Scientist: The target is tRNA_anti-like, from Flavobacterium: MKKSFKIGLIGLLLVAVAGYFGYRYVYHSERRDVQKEAAAFTLKALDLHQAFVANTEKANATYLEKATEVSGTVTATEGNQLILDEKVVCISQTPLTTKVGAKVTVKGRVIGYDDFLDEIKMDQCTLIP

The starting binder is a nanobody, numbered sequentially along its chain: EVQLVESGGGVVQPGGSLRLSCAASGFAISKYRMYWYRQAAGIERELIAAILFRGRTAYVDSVKGRFTISRDNSENTMYLQMNSLRAEDTGLYYCAREDYDKVSPGGRTIDIWGQGTLVTVSS

In silico complex, binder last:
Amino acid sequence: MKKSFKIGLIGLLLVAVAGYFGYRYVYHSERRDVQKEAAAFTLKALDLHQAFVANTEKANATYLEKATEVSGTVTATEGNQLILDEKVVCISQTPLTTKVGAKVTVKGRVIGYDDFLDEIKMDQCTLIP
Amino acid sequence: EVQLVESGGGVVQPGGSLRLSCAASGFAISKYRMYWYRQAAGIERELIAAILFRGRTAYVDSVKGRFTISRDNSENTMYLQMNSLRAEDTGLYYCAREDYDKVSPGGRTIDIWGQGTLVTVSS
Repeated sequence: MKKSFKIGLIGLLLVAVAGYFGYRYVYHSERRDVQKEAAAFTLKALDLHQAFVANTEKANATYLEKATEVSGTVTATEGNQLILDEKVVCISQTPLTTKVGAKVTVKGRVIGYDDFLDEIKMDQCTLIP
Repeated sequence: EVQLVESGGGVVQPGGSLRLSCAASGFAISKYRMYWYRQAAGIERELIAAILFRGRTAYVDSVKGRFTISRDNSENTMYLQMNSLRAEDTGLYYCAREDYDKVSPGGRTIDIWGQGTLVTVSS
């Protein structure tokens, strides 16, 4: 075969291989599963809140995106959400079954501090037995 | 289709009152954190009031004591009662729904905005 034909065939193959891996990446990438991760931190809801109040930039650098176990007293519940100690809003993919007044530990991902409402938000939360 | 539609804006003298409405469709407002924002000409939208899914409310200092946020779950409508209006309250008023499944280091991400209703306070 001519040298230029072989080079063209190799180039086409490289494009096909790149396209195949791009396709595989898009359709077969697993989403992060916070519940399978070891918690980076374990602390009380009020201590997490105090960390954000004391230095929001440092607390963002420390906790944001981190799998965290947070313990406290349930002060509100609604469907897929509960609030610990009026300060940590725990958002779940499924309903969280608990009672106001219960002492619980929640594992989830810290997603931000709302300085207007004075609340830390967590998502992908579950109750830890 | 998910929508928010504001109404109740108008022209009022200083010291007057207006009641804004925010009608929601496509979702239940009782399940979401809801907000009122306002925008004066040449300024970014500013948060003024919040109502949470359990009915807890919060206000910025500039409207506290003058404005009351509320909702009627049976009408799927949020309200803003504005009393003792001042010239600086003039602006376009928006209702907004929070998107709470995204990382938000600054606090809130809004996924649904209304079109806004104009409030003009002038003598």

Colleague: Every structure and binding outcome here is a computed prediction, not a measurement.

Scientist: Does changing the binder's Tyr100 to Pro, in CDR3, improve predicted binding?

Colleague: Yes, greatly, and this becomes the best design so far. Tyr100 rests against target Ile91, whereas Pro100 makes a backbone hydrogen bond to target Gln81. Binder Val103 also gains contact with target Asp123, and binder Ser104 a backbone hydrogen bond to target Lys121. Proline restricts the backbone, so it may hold the loop in a better-fitting shape.

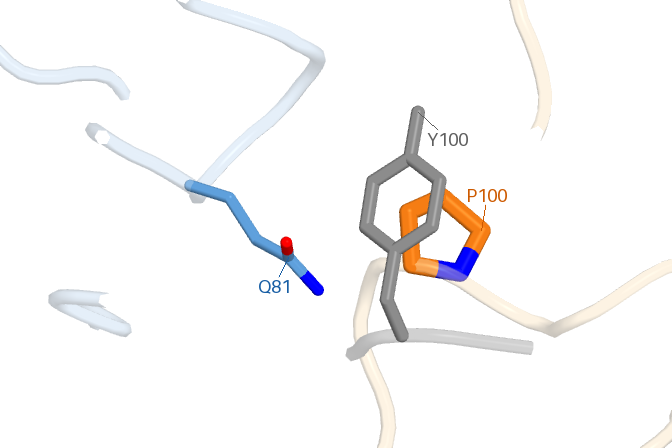
Tyr100 to Pro, with the old binder laid onto the new pose, the old side chain gray, the new one orange and target Gln81 blue. Here and below, any dashes link polar atoms that lie close in one sampled model; the text follows the consensus of the predictions, so the two can differ.

Scientist: What would you expect Phe53 to Leu in CDR2, with Gly106 to Phe in CDR3, to do to that design's binding?

Colleague: Probably weaken it. Phe53 packs against target Glu78 and Ile83, while the smaller leucine only grazes target Ala76. Phe106, like the glycine, makes little contact, so losing the ring at 53 is the likelier cause.

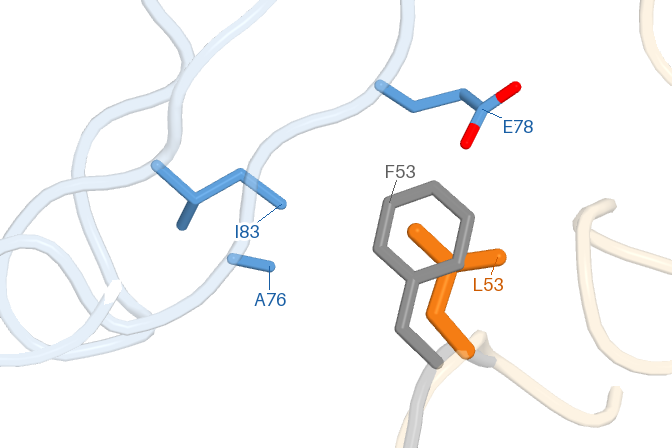
Phe53 to Leu, with target Ala76, Glu78 and Ile83.

Scientist: By your estimate, does Ser30 to Asp in CDR1, with Gly106 to Asn, strengthen, weaken or preserve binding?

Colleague: Preserves it, by this estimate, and neither is kept. Position 30 has no lasting contact either way, and Asn106 only skims target Gly112, Tyr113 and Asp114.

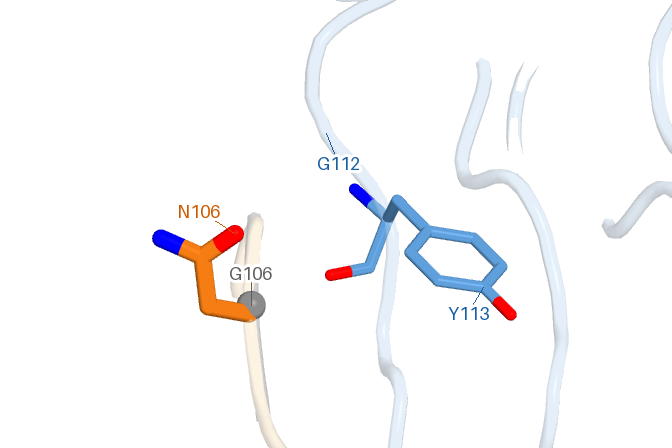
Gly106 to Asn, with target Gly112 and Tyr113.

Scientist: Is predicted binding diminished by Leu52 to Ala with Tyr59 to Asn, both in CDR2?

Colleague: Yes, sharply. Leu52 lies against Leu117 in a target loop, which alanine scarcely reaches. Position 59 only brushes target Phe116 before and after. Lost hydrophobic packing at 52 is a plausible cause, though the two changes aren't separated.

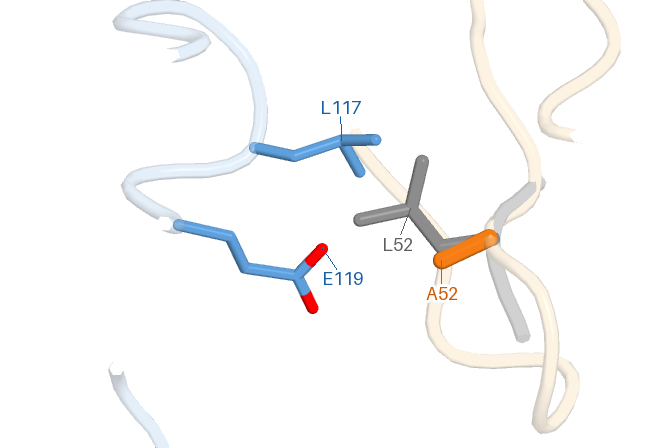
Leu52 to Ala, with the old binder laid onto the new pose, beside target Leu117 and Glu119.

Scientist: Describe how predicted affinity responds to Arg33 to Lys in CDR1, with Val103 to Lys in CDR3.

Colleague: It falls. Lys33 keeps the salt bridge to target Glu119. Lys103, however, gives up valine's packing against target Ile91 and Ile111 and brings a positive charge near target Arg109, which may explain the drop. Binder Ser104 also loses its backbone hydrogen bond.

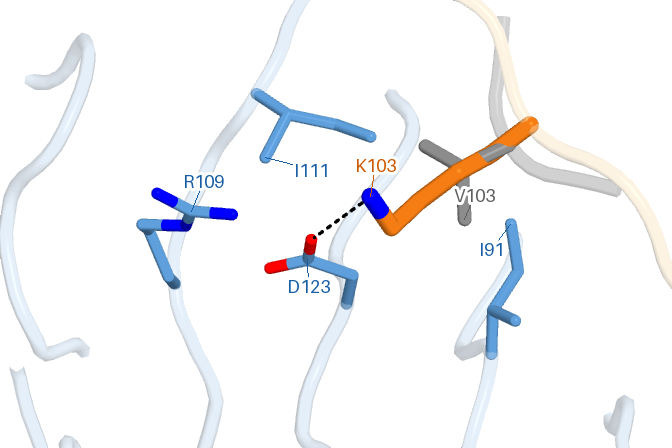
Val103 to Lys, with target Ile91, Arg109, Ile111 and Asp123.

Scientist: Do Arg54 to Lys and Arg56 to Leu, in CDR2, make a better predicted binder?

Colleague: No, a worse one. Arg56 forms a salt bridge with target Glu119 and a hydrogen bond to the backbone of target Leu117. Leucine's side chain can supply neither, which probably matters more than the swap at 54, where contact stays faint.

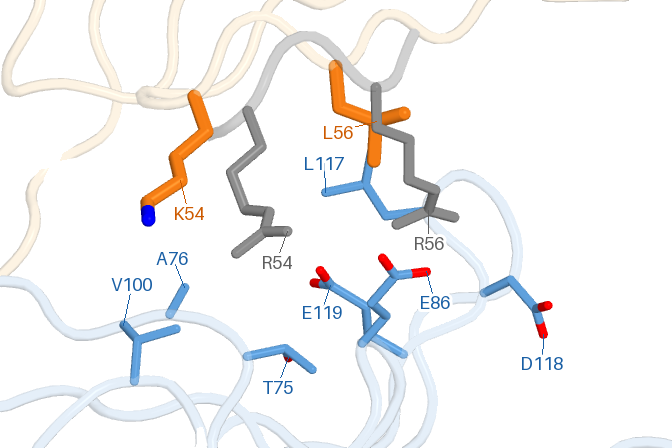
Arg54 to Lys and Arg56 to Leu, with target residues including Thr75, Leu117 and Glu119.

Scientist: What would you expect from Arg33 to Tyr, with Ser104 to Val in CDR3?

Colleague: Stronger predicted binding, so both join Pro100 in the best design so far. Tyr33 replaces the salt bridge to target Glu119 with a hydrogen bond, and packs against that residue and target Leu117. Val104 loses the backbone bond to target Lys121, but binder Val103 now meets that lysine, and binder Pro105 meets target Ile111. Either change could be responsible.

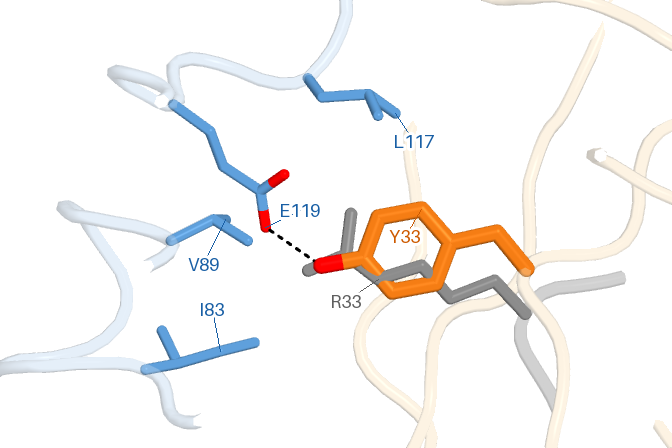
Arg33 to Tyr, with target Ile83, Val89, Leu117 and Glu119.

Scientist: What is your estimate for Tyr35 to Ile in CDR1, with Glu98 to Arg in CDR3?

Colleague: Much weaker predicted binding, and the variant can't be placed reliably on the target. Beforehand, Tyr35 sits against target Leu117, and Glu98 lightly touches target Lys121. Removing the ring and putting arginine near lysine could both hurt, but there are no dependable new contacts to confirm that.

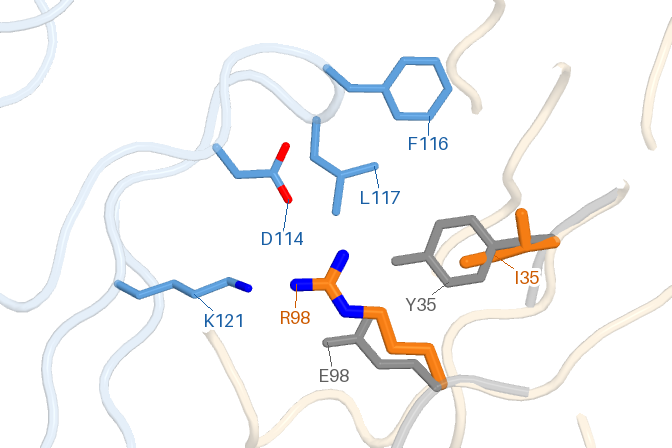
Tyr35 to Ile and Glu98 to Arg, laid onto the earlier design's pose, with target Asp114, Phe116, Leu117 and Lys121.

Scientist: Is predicted binding diminished by Arg54 to Asp with Gly106 to Leu?

Colleague: No, it is enhanced, and both enter the best design so far. Asp54 touches target Ala76 as arginine does, and Leu106 has no stable contact. Binder Arg56 moves its hydrogen bond from the backbone of target Leu117 to that of Glu86, and is no longer close to target Lys87. Less repulsion between positive charges may help, though neither change is isolated.

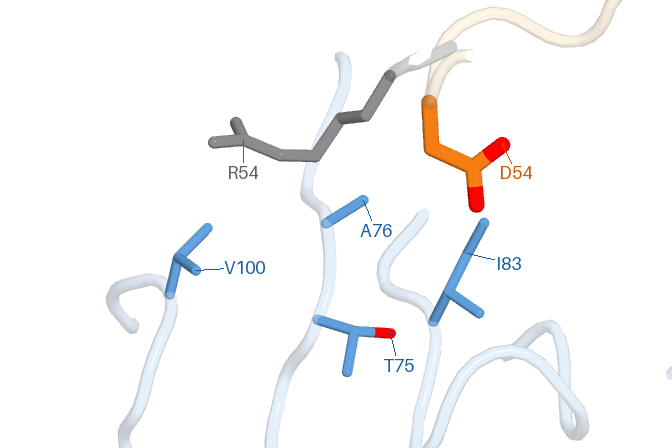
Arg54 to Asp, with target Thr75, Ala76, Ile83 and Val100.

Scientist: What happens to predicted affinity with Tyr33 to His and Pro100 to Thr?

Colleague: It falls. His33 keeps the hydrogen bond to target Glu119 but loses tyrosine's packing. Thr100 lacks the backbone bond to target Gln81, and binder Val103 leaves target Ile91. That fits the idea that proline shapes the loop, although histidine may share the blame.

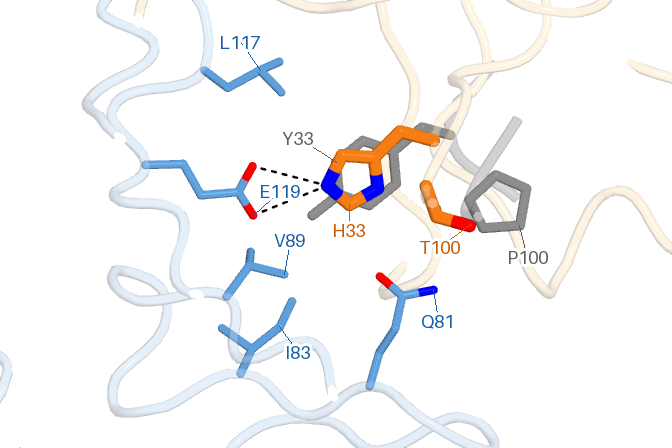
Tyr33 to His and Pro100 to Thr, with target residues including Gln81, Leu117 and Glu119.

Scientist: Does Tyr33 to Asp alone make a better predicted binder?

Colleague: No, it's about the same, and Tyr33 stays. Aspartate loses the contacts with target Leu117 and Glu119. Other gains may compensate: binder Phe53 reaches target Ala76 and Thr77, and binder Val104 makes a backbone hydrogen bond to target Lys121. Tyrosine's contacts thus look dispensable, which points toward Thr100 as the problem in the previous trial.

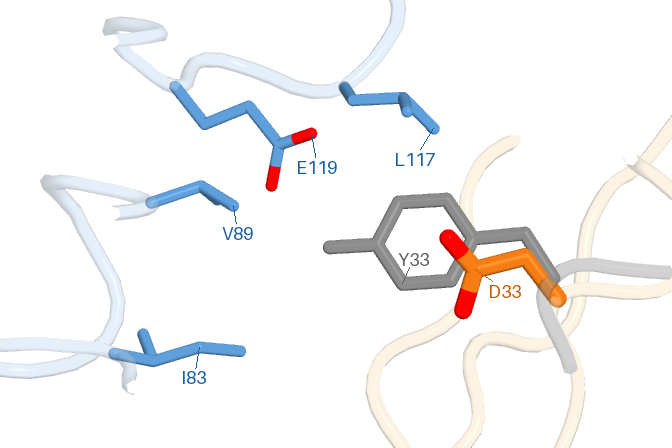
Tyr33 to Asp, with target Ile83, Val89, Leu117 and Glu119.

Scientist: What would you expect Asp101 to Asn, in CDR3, to do to binding?

Colleague: Probably nothing, and it isn't kept. Neither residue stays in contact with the target, so this charge seems to matter little.

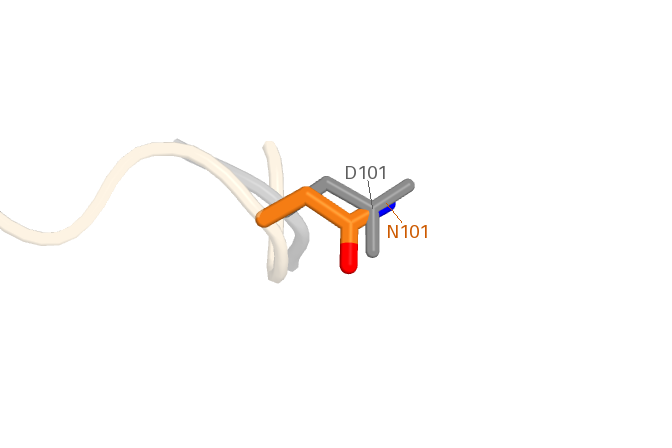
Asp101 to Asn, with no target residue close enough to draw.

Scientist: Would you estimate that Tyr33 to Asn, with Pro105 to Phe in CDR3, strengthens, weakens or preserves binding?

Colleague: It is predicted to preserve it, and neither is adopted. Asn33 loses tyrosine's contacts. Phe105 packs against target Asn60 and Leu64, whereas proline only grazes target Ile111 and Gly112. The new contacts bring no net gain in this pairing.

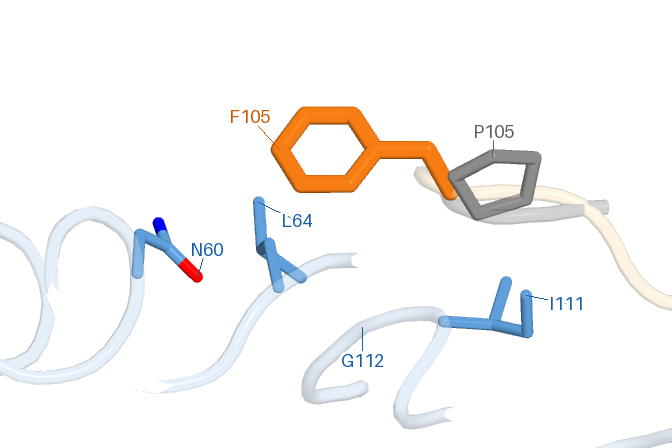
Pro105 to Phe, with target Asn60, Leu64, Ile111 and Gly112.

Scientist: Is predicted binding diminished by Phe53 to Leu, with Thr109 to Leu in CDR3?

Colleague: Yes, greatly. Phe53 covers Glu78, Gln81 and Ile83 on the target's strands, while leucine just brushes the first two. Binder Ala50 and Val60 also lose target Phe116, and binder Asp54 sits near the like charge of target Glu86. Binder position 109 has no lasting contact either way, so suspicion falls on Leu53.

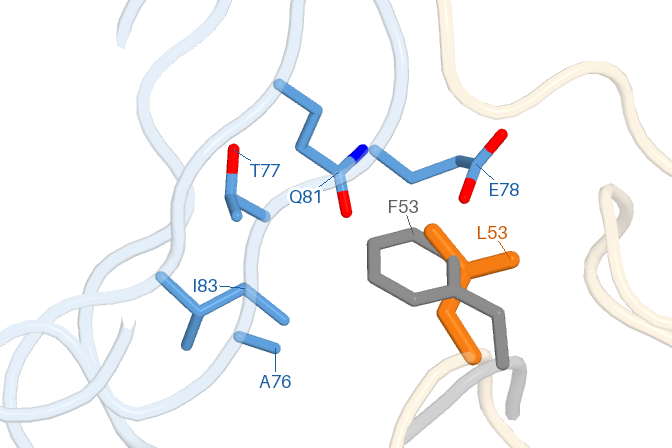
Phe53 to Leu, with target residues including Glu78, Gln81 and Ile83.

Scientist: Describe the effect of Lys31 to Arg, in CDR1, on predicted affinity.

Colleague: It holds steady, and Lys31 stays. Both residues rest against target Glu78, and arginine adds a salt bridge. The cost of stripping water from the charges may cancel the benefit.

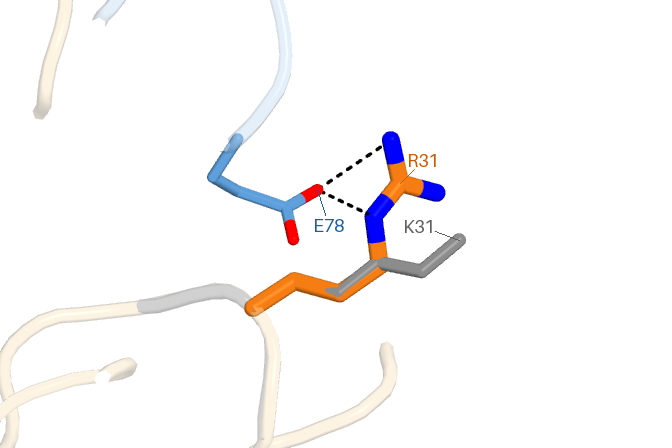
Lys31 to Arg, with target Glu78.

Scientist: Do Phe53 to Leu and Pro105 to Gly make a better predicted binder?

Colleague: No, a far worse one. Leucine again loses the ring's packing, binder Asp54 nears target Glu86, and binder Tyr33 trades target Leu117 and Glu119 for a hydrogen bond to target Gln81. Contact at 105 remains slight, though glycine may loosen the loop.

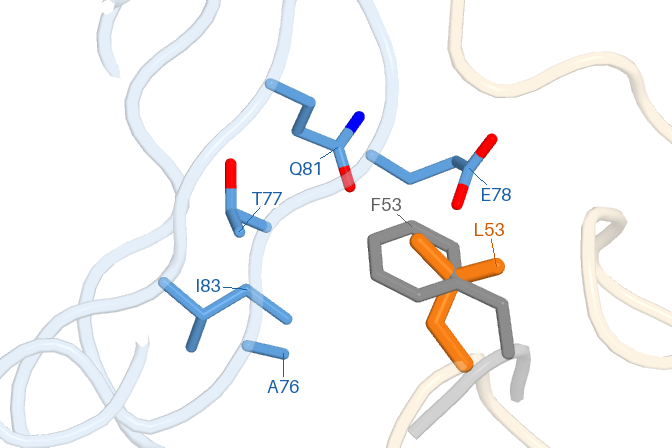
Phe53 to Leu, with target Ala76, Thr77, Glu78, Gln81 and Ile83.

Scientist: Which design is best overall?

Colleague: The one carrying Tyr100 to Pro, Arg33 to Tyr, Ser104 to Val, Arg54 to Asp and Gly106 to Leu. It has a confidently modelled interface and is predicted to bind far better than the start: EVQLVESGGGVVQPGGSLRLSCAASGFAISKYYMYWYRQAAGIERELIAAILFDGRTAYVDSVKGRFTISRDNSENTMYLQMNSLRAEDTGLYYCAREDPDKVVPLGRTIDIWGQGTLVTVSS

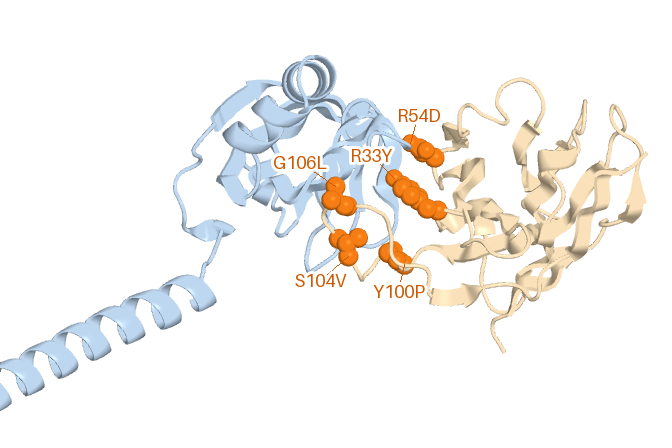
The final complex, with the target pale blue, the binder pale orange and side chains that differ from the start as orange spheres.

Scientist: What does this target want from a binder?

Colleague: The predictions favor hydrophobic cover for the target's loop: binder Leu47, Ala50, Ala58 and Val60 around target Phe116, and binder Leu52 against target Leu117. Against the target's strands, they favor an aromatic ring at binder position 53, proline at 100 and a compact hydrophobic side chain at 103. Binder Arg56, Glu98 and Arg108 complement target Glu119, Lys121 and Asp114, respectively. Binder positions 30, 31, 33, 101 and 106 tolerate some variety.

The predictions argue against leucine at binder position 53 or 56, alanine at 52, threonine at 100, isoleucine at 35, and positive charge at 98 or 103. All of those warnings come from paired changes. The best supported is against Leu53, which fares worse with three different partners.